# Mutating a nanobody against a Paenibacillus DUF6756 protein

The target was a DUF6756 family protein from an unclassified Paenibacillus.

Target sequence: MDSLSVRAEICASFVDKDYSKLRDIIQDEFIWFIAEDRYDKLWLYEGKTATILQVIPELCRLNEYYLISKKLHWLLCEDHHDMLHLSGQPIIDRWMRYESSNP

Starting nanobody, numbered sequentially along the chain: EVQLVESGGGLVQAGGSLRLSCAASGFTFRILARYWYRQAPGKEREWVAAISYGGSTDYADSVKGRFTISRDNSKNTVYLQMNSLKPEDTAVYYCNVFGVGPRLRLFNYWGQGTQVTVSS

All structures and binding outcomes here are predictions drawn from modeled interfaces, not measurements.

1. The first variant carried L32->I in CDR1 and Y53->F in CDR2. The nanobody's L32 had packed against target W32, I34 and L44, and Y53 against target W32. The pair was predicted to be helpful and became the parent sequence, the best design so far. I32 kept target W32 and I34, while F53 lay against W32 and L44. Nonpolar side chains probably suited this hydrophobic patch, though neither mutation was tested alone.

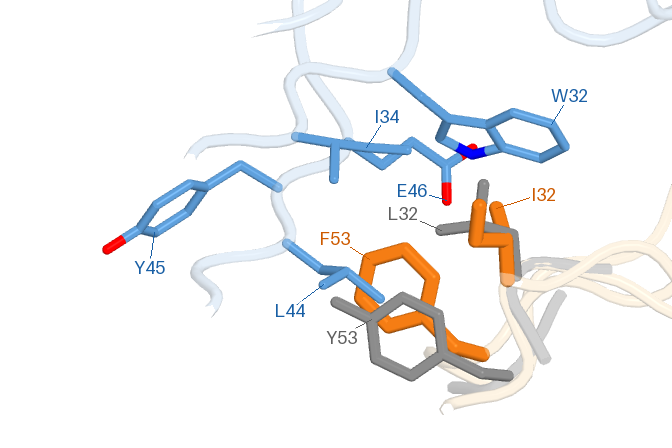
L32->I and Y53->F near target W32, I34 and L44, with old side chains gray, new ones orange and target residues blue. These views use one predicted model apiece and draw its polar contacts as dashes; the discussion ignores those that don't recur across predictions.

2. Y35->L in CDR1, F53->Y and D58->Q in CDR2, and F98->Y in CDR3 came together. Y35 had hydrogen-bonded to the target K70 backbone and touched L72. F53 had met target W32 and L44, F98 had met I68 and L72, and D58 had no stable partner. The set was predicted to be very harmful and was dropped. No reliable pose emerged, but a hydroxyl at 98 may have fitted poorly among aliphatic neighbors.

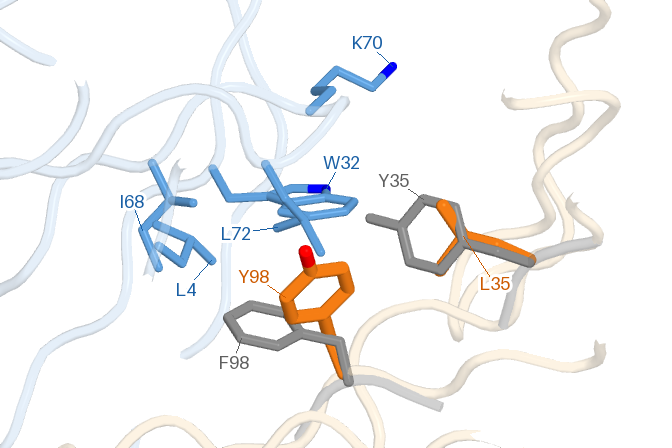
F98->Y and Y35->L overlaid on the parent pose, with target I68, K70 and L72.

3. Y35->R joined the CDR3 mutations G101->A, R103->I and L104->Y. Y35 had engaged target K70 and L72, G101 had grazed L42, and the R103 backbone had bonded to E36. L104 had nestled among target I34, A35, E36, E64, Y65 and Y66. Predicted to be strongly harmful, the variant was discarded. The nanobody shifted, R35 lacked the K70 bond, and Y104 lay against target Y66, C77, D79 and H85. Tyrosine may have been too large for the leucine's site.

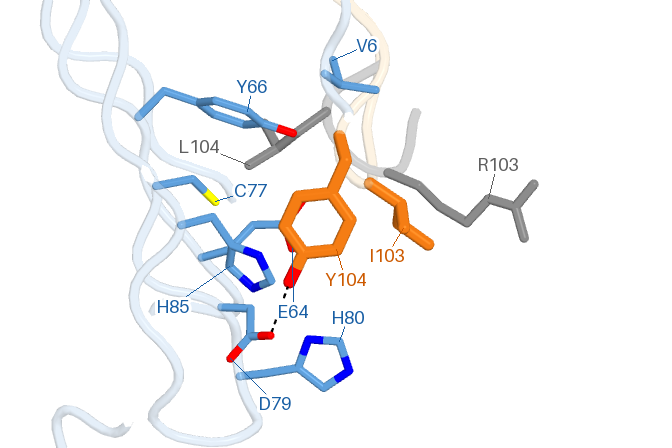
L104->Y and R103->I near target E64, Y66, C77 and H85, with the parent overlaid on the variant's pose.

4. I32->V was combined with R103->F, L106->I and N108->I in CDR3. I32 had touched target W32 and I34, the R103 backbone had bonded to E36, L106 had rested on Y66 and I68, and N108 lacked a steady contact. These mutations were predicted to be helpful and formed the new parent sequence. V32 met target W32 and L44, F103 only brushed E36, I106 added V6, and I108 reached L4. Covering the target's hydrophobic N-terminal loop plausibly contributed.

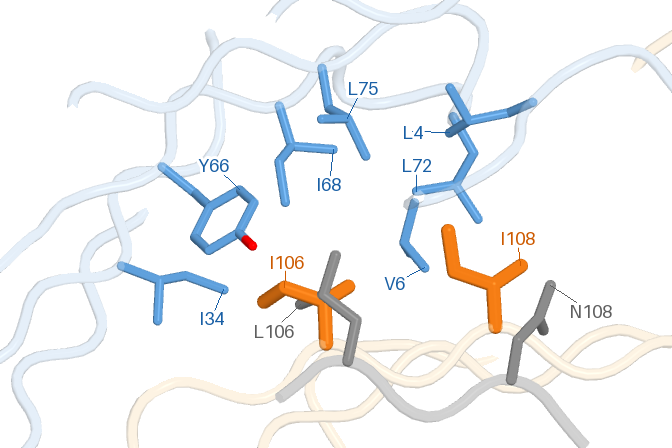
L106->I and N108->I beside target L4, V6, Y66 and I68.

5. Next came V32->M and I106->V. V32 had packed against target W32 and L44, and I106 against V6, Y66 and I68. The pair was predicted to be very harmful and was not kept. Both replacements retained those partners, but nanobody F53 lost target L44, V100 lost L42, and framework R45 lost M1. Small changes in shape may have loosened packing elsewhere.

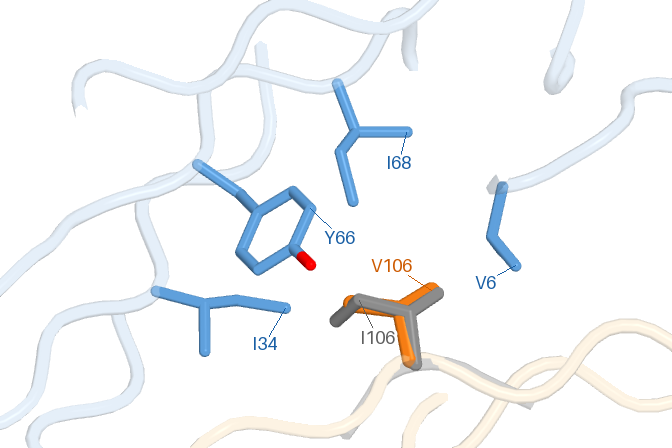
I106->V beside target V6, Y66 and I68.

6. This variant carried F53->K, V100->L, F103->R and I108->N. F53 had covered target W32 and L44, V100 in CDR3 had met I34 and L42, F103 had brushed E36, and I108 had touched L4. The combination was predicted to be severely harmful and was rejected. It gave no dependable pose. Since R103 and N108 had appeared in earlier parents, charge at 53 or crowding at 100 seemed likelier causes.

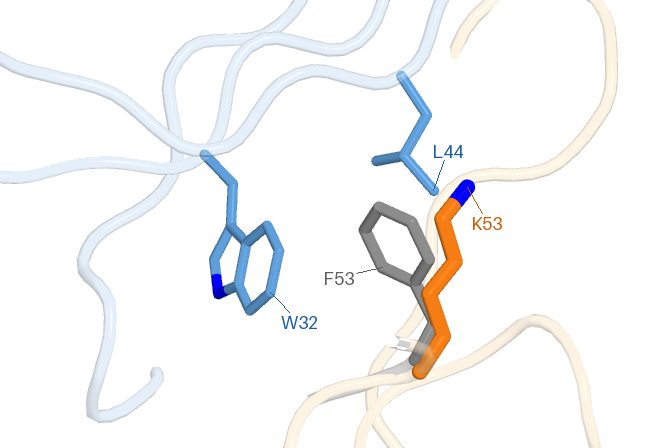
F53->K overlaid on the parent pose, with target W32 and L44.

7. R30->N in CDR1 accompanied F53->L, F98->Y and L104->I. R30 had leaned on target L44, F53 on W32 and L44, and F98 on W32, I34, I68 and L72. L104 had sat between the target strands bearing I34 and Y66. The prediction was strongly harmful, so the parent sequence stayed. The complex could not be modeled confidently. A buried hydroxyl at 98 or altered branching at 104 might have spoiled the fit.

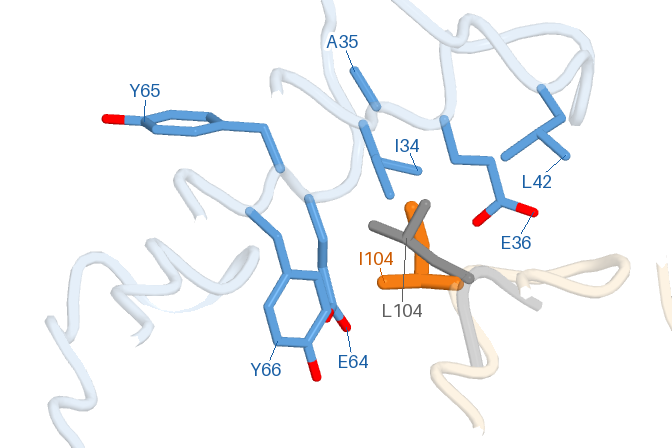
L104->I overlaid on the parent pose, with target I34, E36, E64 and Y66.

8. Y35->V, S56->D in CDR2, V100->W and L104->Y were made together. Y35 had hydrogen-bonded to target W32 and the K70 backbone, and S56 had grazed E46. V100 had touched target I34 and L42, and L104 the site between I34 and Y66. The set was predicted to be very harmful and was abandoned. No convincing pose formed. The large rings may have crowded the strands, and aspartate may have repelled target E46.

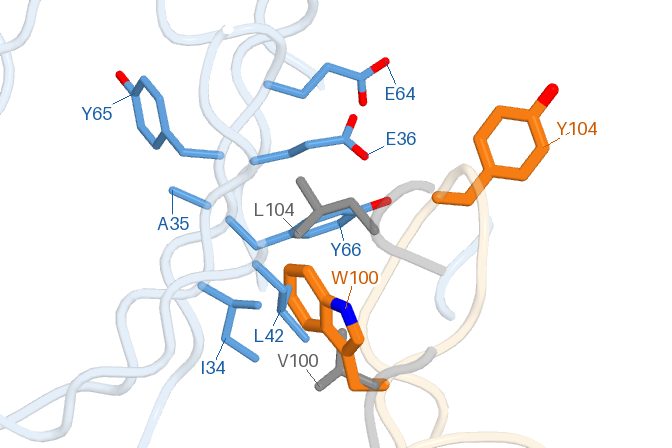
L104->Y and V100->W overlaid on the parent pose, with target I34, L42 and Y66.

9. The mutations were R30->I, S52->Y in CDR2, F98->R and L104->A. R30 had contacted target L44, and S52 had skimmed W32 and E46. F98 had met target W32, I34, I68 and L72, and L104 had lain between I34 and Y66. This variant was predicted to be highly harmful and was set aside. It docked differently, with Y52 on target K71, R98 on L72, A104 on C77 and H85, and I30 without a stable partner. Removing hydrophobic bulk at 98 and 104 probably undermined the original arrangement.

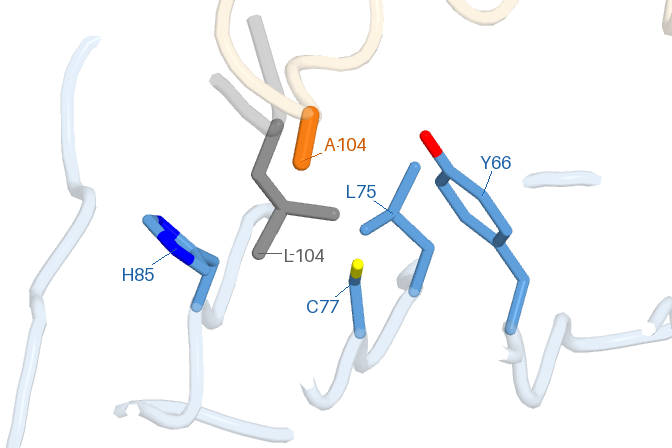
L104->A near target Y66, C77 and H85, with the parent overlaid on the variant's pose.

10. Y35->L was paired with S56->R. Y35 had bonded to target W32 and the K70 backbone and packed against K70 and L72, while S56 had barely reached E46. The pair was predicted to be harmless, but with no gain the parent sequence remained. L35 kept only target L72. R56 formed a salt bridge with target E46, although close to the like-charged K70, and nanobody D58 paired with K70. These salt bridges may have offset the missing hydrogen bonds.

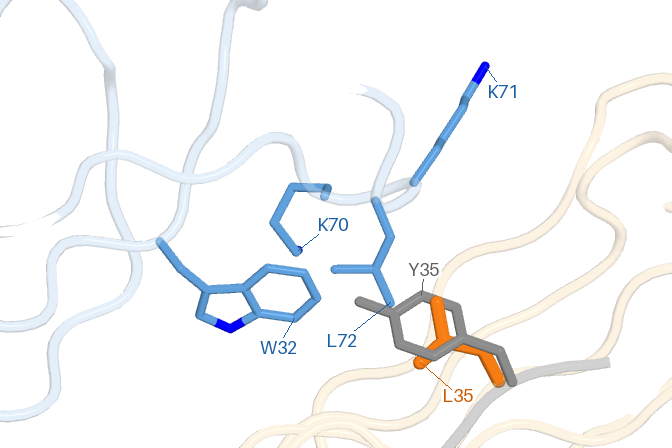
Y35->L beside target W32, K70 and L72.

11. G54->E in CDR2 came with F98->L. G54 had no steady contact, whereas F98 had packed against target W32, I34, I68 and L72. The pair was predicted to be helpful and became the parent sequence. L98 kept all but I34, and nanobody I108 gained target V6. The smaller leucine may have let CDR3 settle more snugly. E54 found no stable partner, so the contacts did not explain any part it played.

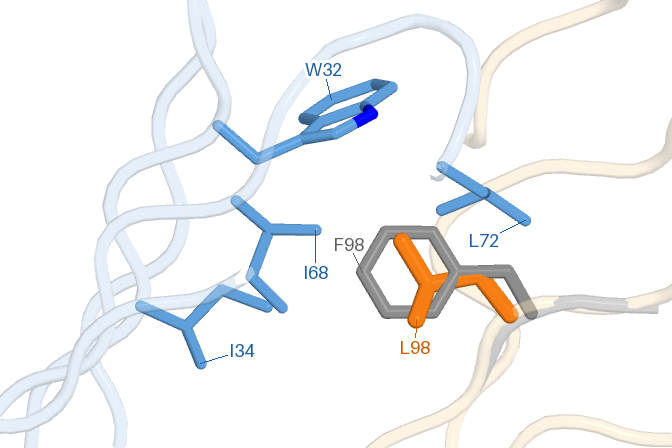
F98->L among target W32, I34, I68 and L72.

12. F103->S and I106->A both altered CDR3. The F103 backbone had bonded to target E36, and I106 had rested on V6, Y66 and I68. Together they were predicted to be very harmful and were dropped. The variant had no reliable pose. Serine could still offer a backbone bond, so alanine's inability to cover the hydrophobic surface seemed the likelier problem.

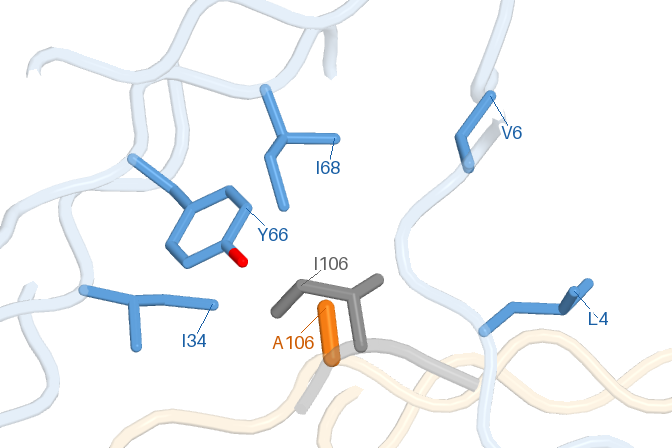
I106->A near target V6, Y66 and I68.

13. Y35->N was tried with I108->F. Y35 had bonded to target W32 and the K70 backbone and touched L72, while I108 had met L4 and V6. The outcome was predicted to be strongly harmful, and neither was retained. The pose shifted, leaving N35 against target W32 and F108 against L4, I68 and L72. Nanobody V32 and A33 lost target W32, and framework Y37 moved its backbone bond from K71 to K70. The bulkier F108 may have displaced a nanobody less firmly anchored at 35.

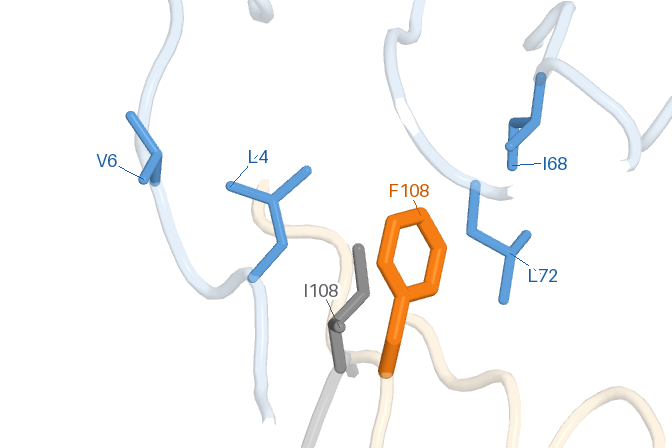
I108->F beside target L4, V6, I68 and L72.

14. S52->R and L98->E followed. S52 had packed against target W32, and L98 against W32, I68 and L72. Predicted to be severely harmful, the pair was discarded. No trustworthy pose was found. Burying charge is costly, which probably counted against glutamate at 98, and arginine may also have crowded target W32.

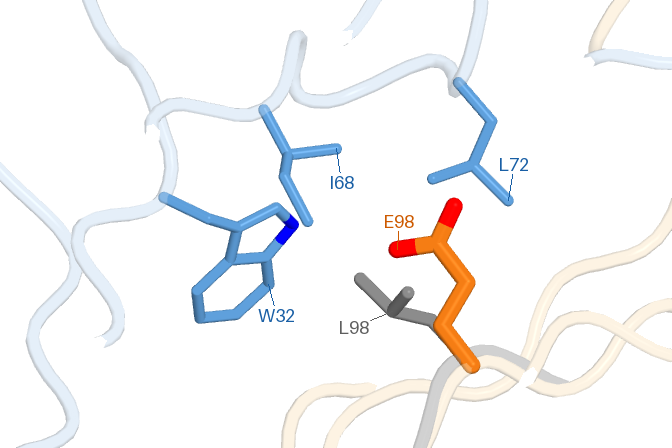
L98->E overlaid on the parent pose, with target W32, I68 and L72.

15. V32->P was combined with F53->I. V32 had touched target W32, I34 and L44, and F53 had touched W32 and L44. These mutations were predicted to be very harmful and were not adopted. The model gave no confident placement. Proline may have distorted CDR1, while isoleucine lacked a flat ring to lay against the target's tryptophan.

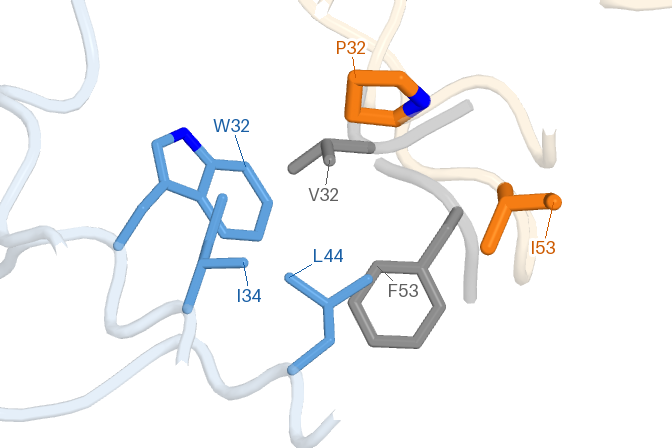
V32->P and F53->I overlaid on the parent pose, with target W32, I34 and L44.

16. This variant carried F53->G and I106->L. F53 had covered target W32 and L44, and I106 had covered V6, Y66 and I68. The pair was predicted to be harmful, and the parent sequence stood. L106 kept the same partners, but G53 made no steady contact. Nanobody L98 lost target W32, although R30 gained L44. The missing aromatic ring was the more likely cause.

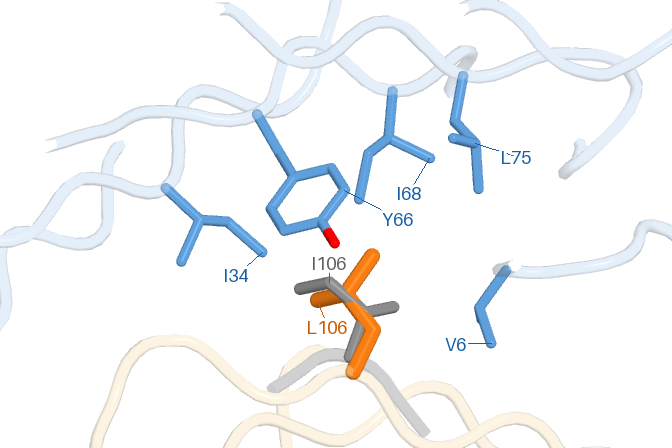
I106->L beside target V6, Y66 and I68.

17. L104->I was paired with I106->K. L104 had sat among target I34, A35, E36, E64, Y65 and Y66, and I106 against V6, Y66 and I68. The variant was predicted to be highly harmful and was rejected. It yielded no dependable pose. Lysine probably brought charge onto a nonpolar surface, and isoleucine's branching may have fitted poorly at 104.

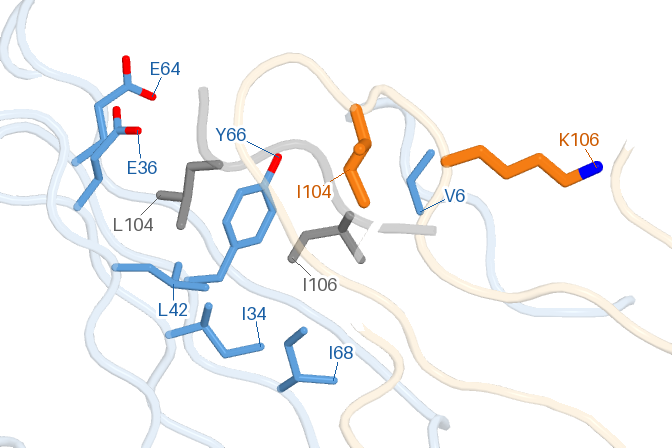
L104->I and I106->K overlaid on the parent pose, with target V6, I34, Y66 and I68.

18. V32->P, F53->H, L104->Q and I106->Y were introduced together. V32 and F53 had shared target W32 and L44, L104 had lain between I34 and Y66, and I106 had met V6, Y66 and I68. The set was predicted to be very harmful and was dropped. Without a reliable pose no cause could be singled out, though disturbing both hydrophobic regions at once was probably too much.

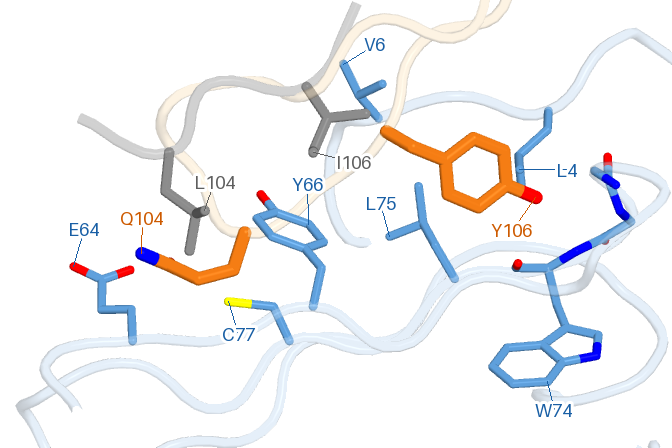
L104->Q and I106->Y overlaid on the parent pose, with target V6, E64 and Y66.

19. Y35->W came with V100->A. Y35 had bonded to target W32 and the K70 backbone and touched L72, while V100 had packed against I34 and L42. The pair was predicted to be strongly harmful and was not kept. W35 preserved the K70 bond but not the W32 bond, A100 only skimmed the target, and nanobody L98 lost target W32 and L72. The larger ring may have pushed L98 away while alanine left a gap.

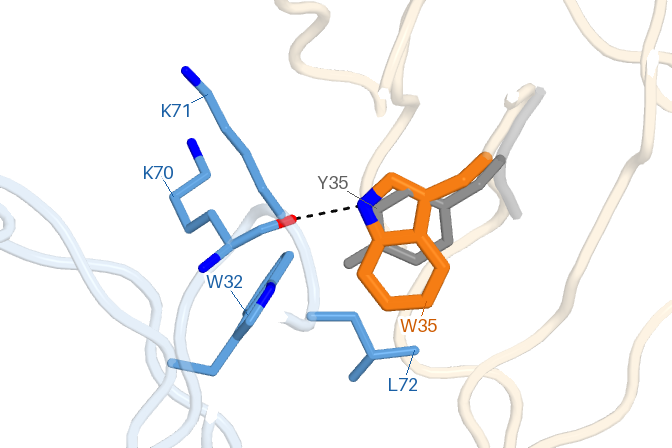
Y35->W beside target W32, K70 and L72.

Variant 11 was the best design overall and was predicted to bind far better than the starting nanobody. It carried L32->V, Y53->F, G54->E, F98->L, R103->F, L106->I and N108->I.

Final sequence: EVQLVESGGGLVQAGGSLRLSCAASGFTFRIVARYWYRQAPGKEREWVAAISFEGSTDYADSVKGRFTISRDNSKNTVYLQMNSLKPEDTAVYYCNVLGVGPFLRIFIYWGQGTQVTVSS

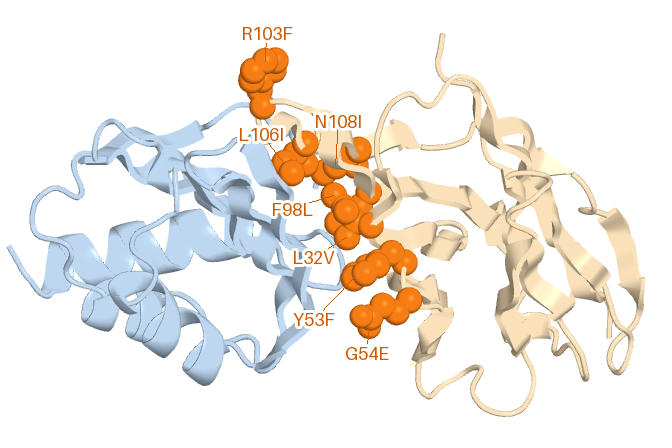
The final complex, with the target pale blue, the nanobody pale orange and side chains that differ from the start as orange spheres.

The predictions favored closely fitted hydrophobic side chains against this target. Its W32, I34, L42 and L44 were best covered by valine at nanobody positions 32 and 100 and phenylalanine at 53. Leucine at 98 bridged target W32, I68 and L72, while isoleucines at 106 and 108 covered L4, V6, Y66 and I68. Leucine at 104 sat between the strands bearing target I34 and Y66, and every variant that replaced it was predicted to be very harmful.

Polar contacts lay around this core. Nanobody Y35 bonded to target W32 and the K70 backbone, Y37 to the K71 backbone, and the backbone at 103 to E36. Leucine at 35 was tolerated only when accompanied by R56 and new salt bridges.

The predictions disfavored charge at 53, 98 and 106, bulky residues at 52, 100, 104 and 108, proline at 32, and trimming hydrophobic contacts down to alanine or glycine. Because every variant combined mutations, these preferences remain inferences about individual positions.